Substitutions in an antibody Fv against RelE

The target is the mRNA interferase RelE from Chlamydiota: MTKKYKIEFNKKCLKDLKKIPPVFRNQIQEKVGQLAGNPRLEGFKKLQGSKKIPLYRVRCGDYRIVYVVNDDVLLILILEIGHRSTIYRNF

The starting Fv, with heavy (HC) and light (LC) chains each numbered sequentially: VH: EVQLQQSGAELVKPGASVKISCKASGYTSTNYIMNWVKQSRGKSLEWIGYISGYSGRTNYNQRFKGKATLTVDKSSSTAYIQLNSLTSEDSAVYYCARQELSGDRLREYWGQGTSVTVSS VL: DIVMTQTTSSLSASLGDRVTISCRASQDVSEFLNWYQQKPDGTVKLLLYYTDKLQSGVPSRFSGSGSGTDYSLTISNLEPEDIATYYCQQLWDLPLTFGGGTKLEIK

Predicted structure:
Amino acid sequence: MTKKYKIEFNKKCLKDLKKIPPVFRNQIQEKVGQLAGNPRLEGFKKLQGSKKIPLYRVRCGDYRIVYVVNDDVLLILILEIGHRSTIYRNF
Amino acid sequence: EVQLQQSGAELVKPGASVKISCKASGYTSTNYIMNWVKQSRGKSLEWIGYISGYSGRTNYNQRFKGKATLTVDKSSSTAYIQLNSLTSEDSAVYYCARQELSGDRLREYWGQGTSVTVSS
Amino acid sequence: DIVMTQTTSSLSASLGDRVTISCRASQDVSEFLNWYQQKPDGTVKLLLYYTDKLQSGVPSRFSGSGSGTDYSLTISNLEPEDIATYYCQQLWDLPLTFGGGTKLEIK
Repeated sequence: MTKKYKIEFNKKCLKDLKKIPPVFRNQIQEKVGQLAGNPRLEGFKKLQGSKKIPLYRVRCGDYRIVYVVNDDVLLILILEIGHRSTIYRNF
Repeated sequence: EVQLQQSGAELVKPGASVKISCKASGYTSTNYIMNWVKQSRGKSLEWIGYISGYSGRTNYNQRFKGKATLTVDKSSSTAYIQLNSLTSEDSAVYYCARQELSGDRLREYWGQGTSVTVSS
Repeated sequence: DIVMTQTTSSLSASLGDRVTISCRASQDVSEFLNWYQQKPDGTVKLLLYYTDKLQSGVPSRFSGSGSGTDYSLTISNLEPEDIATYYCQQLWDLPLTFGGGTKLEIK
């Protein structure tokens, strides 16, 4: 809790957010804000099969937030936000 | 299980302000939104707005901007609505409704309602 | 604003009956629609979210269906505790809006 990570979004991810109803987009943004204080929130999952940089996932209802963490420079890059039935198709 | 307890009924004069509390007990999380809903006698439910538990960010129904102010106190798990410049049209029951997105579920809990009566 | 219309304001049925309550949106709400029960004492609870998903603790005799602009709540095998007013709510866009309600009475 002593570290604060910078949050950055993939450009595609920002476009995908606009397709989500405002009320759920708001709760997703709240969860992303919490990641800045703890990139490994309760219920996170390290995605299996990543060969390059470890991918992480947290849940927000039916939505999933996929991100990478660089602990050396305190950076979180949000790669994808989407419905659990459609997310992971690009990974 | 989350339970919401609202403050008691209010009888007030026109032009006054009132502040209603909504205290959450049980398991509490900052990853929620607190909605506020108005119901005039014999009428449907009307959404006033919500406030985010973590950031305190608000979204208001345009019809209630200037009328209602939403706040949260994270340390006491209590949300508030303040209603200003009251008129008889503000007489209603006011509900808080807490929406949580936890794991892969949506859970929603409602307070018991607070009656506000504005009389001259 | 998305207008939610419940054309039936009051409905009377017998114990054990199956009833359907309709809700129509003024535009496509993509199944982002909830159903609420308000008991005569004013108590409100969520029954269904996202059209057909049951809130925890809600009996399976409650079910939901619909898409686009047309949605319904079905209550099978009516019980005395089902005396209530039922509201739909869209969550597609802000402001969030409710239907006018359907009051269910048991003969």

All structures and binding effects here are computed predictions, not experimental measurements.

1. What does HC L101->Y do in CDR-H3? Result: It is predicted to weaken binding, so the starting design remains the reference. Leucine lies against target Q27, C60 and G61, whereas tyrosine keeps only G61, and HC T30 loses its hydrogen bond to target Q34. The larger ring may fit this surface less well.

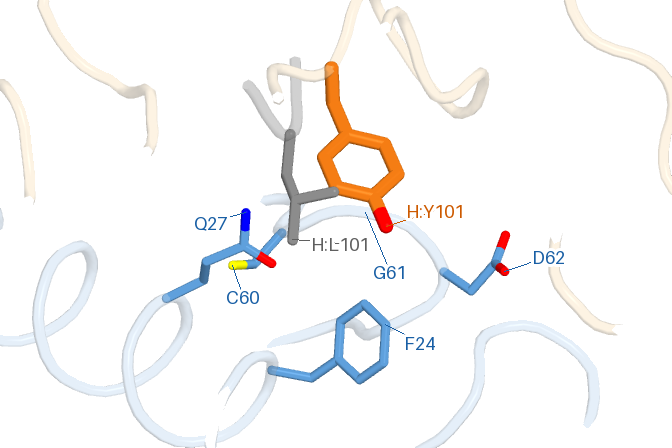
HC L101->Y near target Q27, C60 and G61, with the old side chain gray, the new one orange and target residues blue. Each close-up shows one of several predicted models, with close polar atoms joined by dashes; the text follows the consensus of the predictions, so the two can differ.

2. How does HC S55->R fare in CDR-H2? Result: It is predicted to impair binding severely. Serine hydrogen-bonds to target E30 through both backbone and hydroxyl; with arginine, the antibody cannot be placed reliably. Although arginine complements glutamate's charge, it is probably too long for this close arrangement.

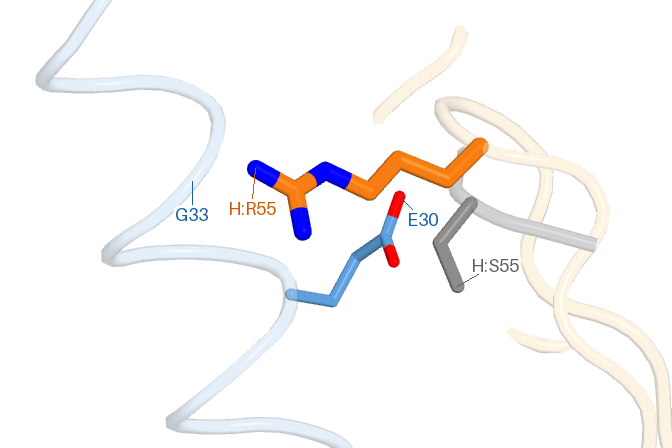
HC S55->R near target E30 and G33.

3. What follows from HC T30->F + LC L91->S? Result: The candidate is far inferior by the score. In the reference, the CDR-H1 threonine hydrogen-bonds to target Q34, and the CDR-L3 leucine rests on target V23 and F24. The candidate's binding mode is uncertain, and losing either the hydroxyl or the hydrophobic cover could be responsible.

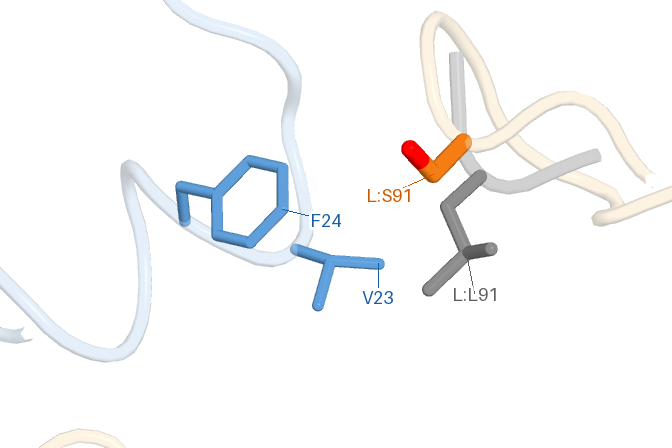
LC L91->S beside target V23 and F24.

4. What is the effect of HC D104->I in CDR-H3? Result: It is predicted to be strongly deleterious. Aspartate forms a salt bridge with target R84, and no dependable complex emerges with isoleucine. A nonpolar side chain presumably leaves that positive charge without a partner.

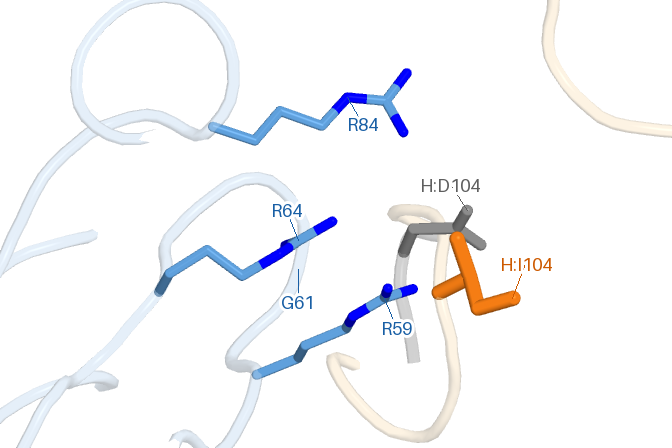
HC D104->I with target R59, R64 and R84.

5. How does HC R57->K in CDR-H2 compare? Result: It is predicted to be neutral and is not kept. Arginine hydrogen-bonds to target N26 and pairs with target E30, which lysine only grazes. HC Y50 gains a hydrogen bond to target N26 and HC S52 shifts its bond to target E30, which may compensate, although the bond from HC T30 to target Q34 disappears.

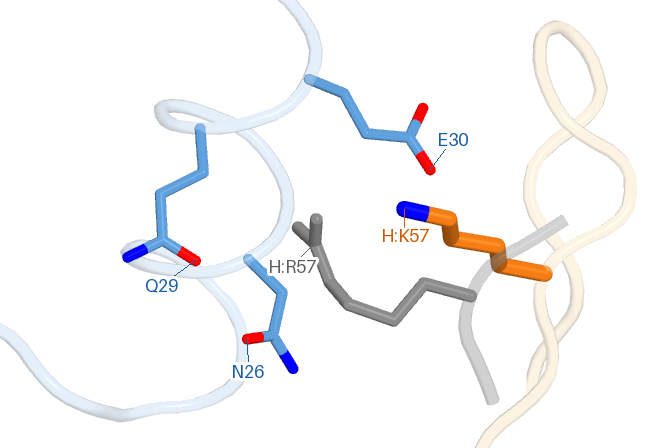
HC R57->K near target N26, Q29 and E30.

6. What about HC S55->T + HC R57->K? Result: The pair is predicted to weaken binding. Threonine keeps a side-chain hydrogen bond to target E30 and presses against it, but the backbone bond is lost; lysine hardly reaches target N26. Since lysine alone is neutral, threonine's extra methyl group is the likelier cause.

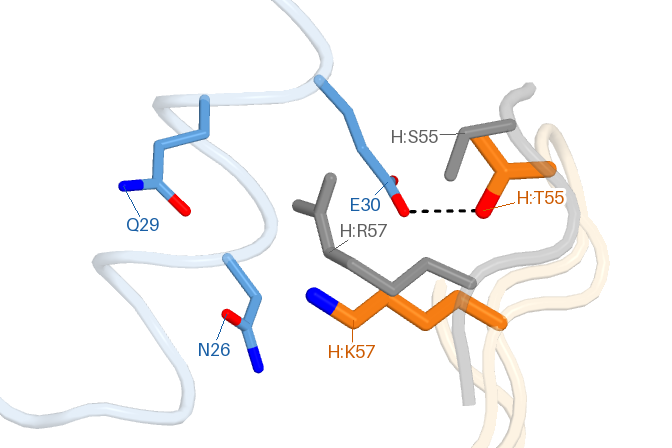
HC S55->T + HC R57->K near target N26, Q29 and E30.

7. What happens with HC Y50->L + HC G103->P? Result: Binding is predicted to weaken greatly. The CDR-H2 tyrosine sits against target V23 and N26, and the CDR-H3 glycine shares a backbone hydrogen bond with target G61. Leucine removes the ring, while proline restricts the backbone and lacks an amide hydrogen. Either could matter, as the modelled arrangement is unreliable.

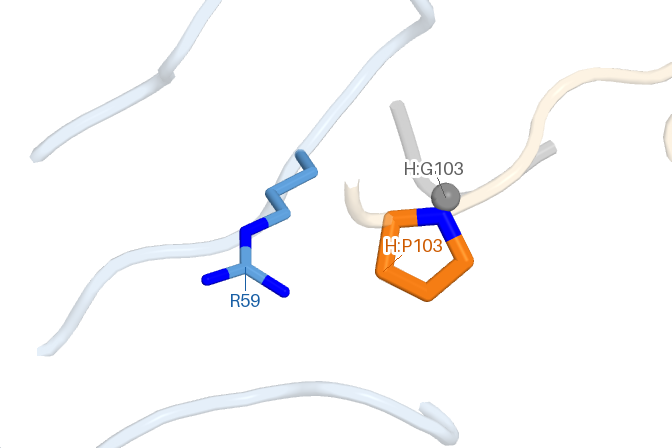
HC G103->P beside target R59.

8. How does HC S52->G + LC W92->L fare? Result: It is predicted to improve binding and becomes the reference. In CDR-H2, glycine gives up serine's hydrogen bond to target N26 and most contact with target E30. In CDR-L3, leucine only brushes target P21, where tryptophan packs, and target P22. The gains lie nearby: HC N31 meets target K31, while HC I33 contacts target N26 and HC Y50 hydrogen-bonds to it. Smaller residues may let their neighbours settle closer, but neither substitution can be credited alone.

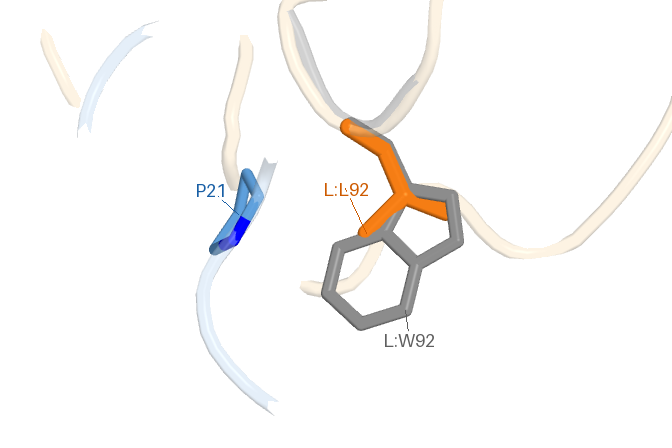
LC W92->L beside target P21.

9. What does HC L101->Y + HC D104->G do? Result: It is far inferior by the score. This time tyrosine retains leucine's contacts, but glycine forfeits the salt bridges that aspartate now makes with target R59, R64 and R84. HC G103 also loses its bond to target G61, and HC L106 leaves target F24. Together with candidate 4, this suggests the missing charge matters, though tyrosine may contribute.

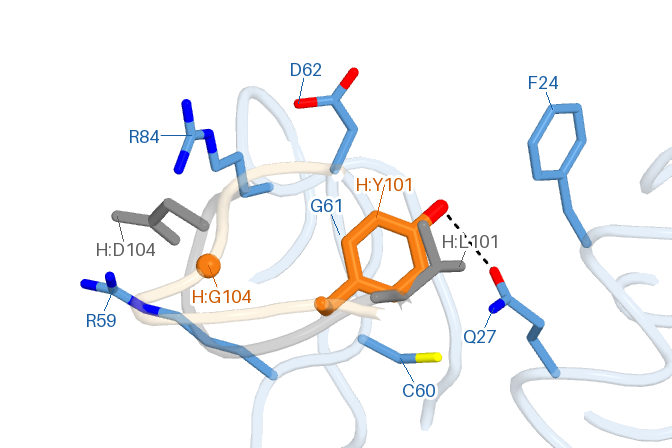
HC L101->Y + HC D104->G with target Q27, R59, C60, G61 and R84.

10. What comes of HC Y54->D + LC L94->G? Result: The pair is predicted to be highly deleterious. The CDR-H2 tyrosine covers target G33 and Q34 and hydrogen-bonds to the backbone of target G33; the CDR-L3 leucine covers target P22. The candidate has no trustworthy placement. Both substitutions remove packing surface, and aspartate may also repel target E30.

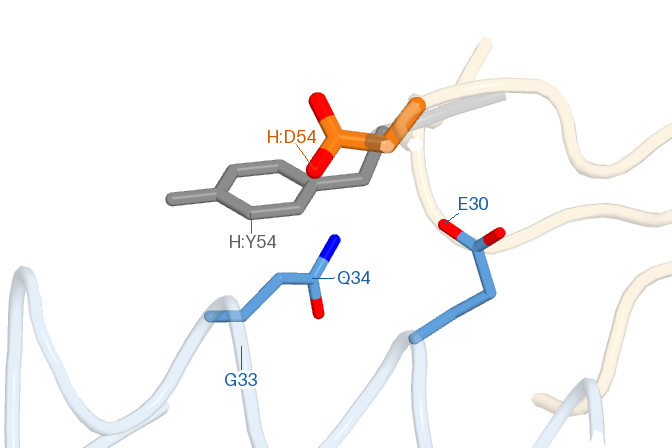
HC Y54->D near target E30, G33 and Q34.

11. How does HC S102->R + LC L94->V compare? Result: It is predicted to impair binding markedly. The CDR-H3 serine has no lasting target contact, and valine shortens the side chain lying on target P22. With the new geometry uncertain, the contacts do not explain so large a loss.

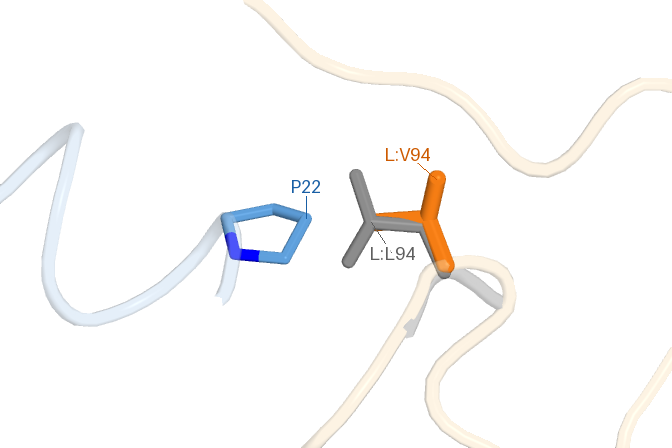
LC L94->V beside target P22.

12. What is the effect of HC S55->G? Result: Binding is predicted to weaken sharply. Glycine removes the hydroxyl that bonds to target E30, and no convincing complex is modelled. Alongside the arginine and threonine candidates, this suggests the position needs both small size and a hydroxyl.

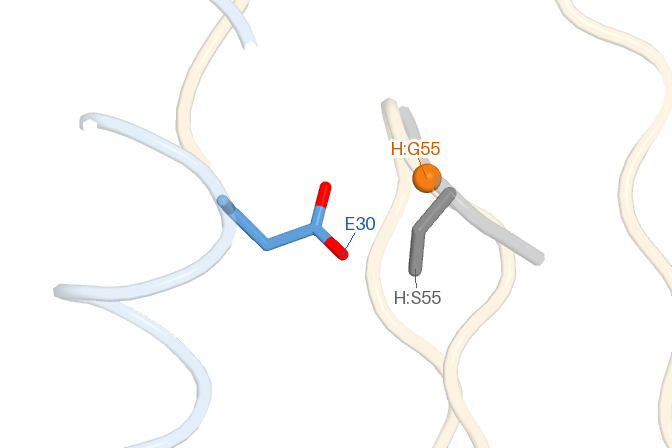
HC S55->G beside target E30.

13. What happens with HC Y50->N + LC L94->Y? Result: The candidate is much inferior by the score. HC Y50 packs against target V23 and N26 and hydrogen-bonds to the latter, which asparagine merely skims. The new LC tyrosine contacts target P22 and V23 and bonds to target N26, but contacts with target Q27, K31 and G33 are lost elsewhere. A tyrosine supplied from the LC apparently cannot replace HC Y50.

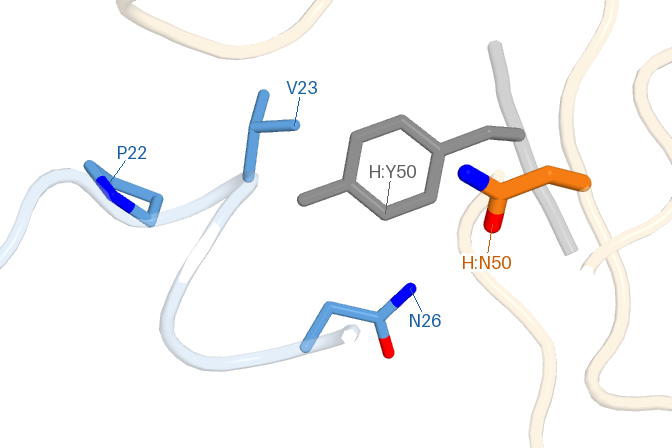
HC Y50->N near target P22, V23 and N26.

14. What does LC K53->R do in CDR-L2? Result: It is predicted to strengthen binding and joins the reference. Both side chains sit near the like charge of target R84, but arginine adds a salt bridge to target D62. Its longer reach and broad guanidinium group probably allow that pairing.

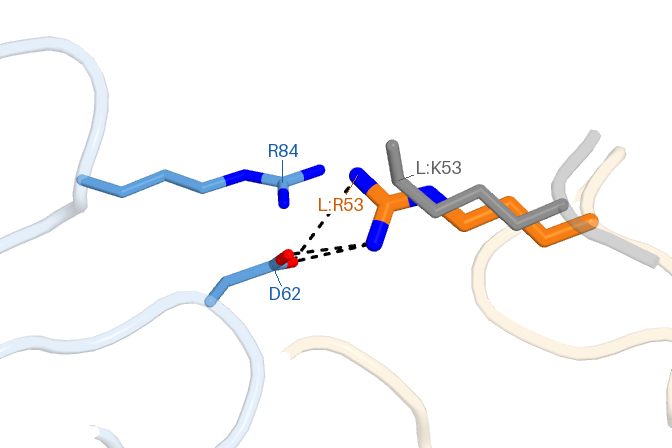
LC K53->R with target D62 and R84.

15. How does HC S29->L + HC N31->P fare in CDR-H1? Result: It is superior by the score, and both substitutions are kept. HC position 29, previously without a stable contact, hydrogen-bonds through its backbone to target Q34, while HC T30 loses its bond there. Proline gives up asparagine's backbone bond to target Q27 but extends packing from target K31 to E30 and Q34. The pair may reshape the loop to suit the helix; their separate contributions are unknown.

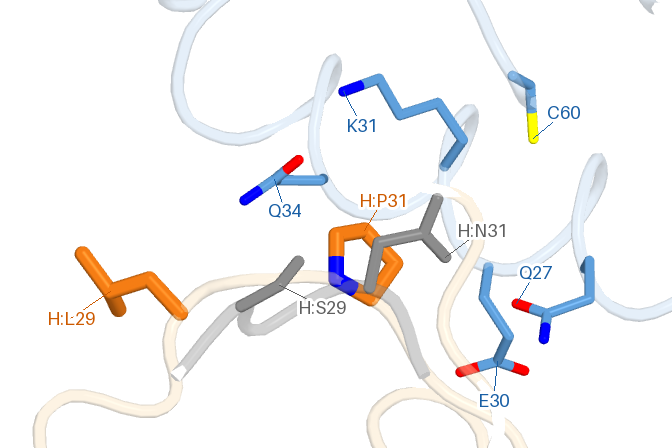
HC S29->L + HC N31->P near target Q27, E30, K31 and Q34.

The best design is candidate 15, far superior to the start by the score and with a confidently modelled interface. It carries HC S29->L + HC N31->P + HC S52->G + LC K53->R + LC W92->L.

Its sequence: VH: EVQLQQSGAELVKPGASVKISCKASGYTLTPYIMNWVKQSRGKSLEWIGYIGGYSGRTNYNQRFKGKATLTVDKSSSTAYIQLNSLTSEDSAVYYCARQELSGDRLREYWGQGTSVTVSS VL: DIVMTQTTSSLSASLGDRVTISCRASQDVSEFLNWYQQKPDGTVKLLLYYTDRLQSGVPSRFSGSGSGTDYSLTISNLEPEDIATYYCQQLLDLPLTFGGGTKLEIK

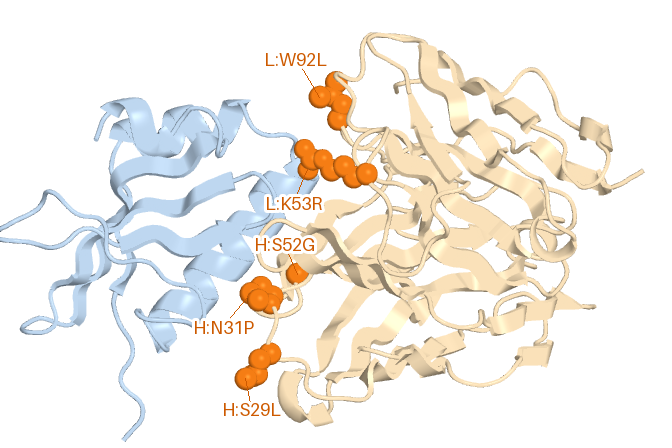
The whole final complex, with the target pale blue, the binder pale orange and side chains that differ from the start as orange spheres.

What does this target want from a binder? The predictions favor hydrophobic cover over target P21 to F24, supplied by LC F32, L91, L94 and L96 and HC L101 and L106. Along the target helix, they favor tyrosines at HC 50 and 54, a small hydroxyl-bearing residue at HC 55 for target E30, and hydrogen bonds to target N26, Q27 and Q34. Charge is best matched locally, with aspartate at HC 104 facing target R59, R64 and R84, and arginine at LC 53 facing target D62. HC G52 with LC L92, and HC L29 with HC P31, are favored as pairs.

The predictions argue against replacing HC S55, removing the charge of HC D104, or enlarging HC L101 to tyrosine. Substitutions at HC Y50, Y54 and G103 and LC L91 and L94 also look risky, though that evidence comes only from paired changes.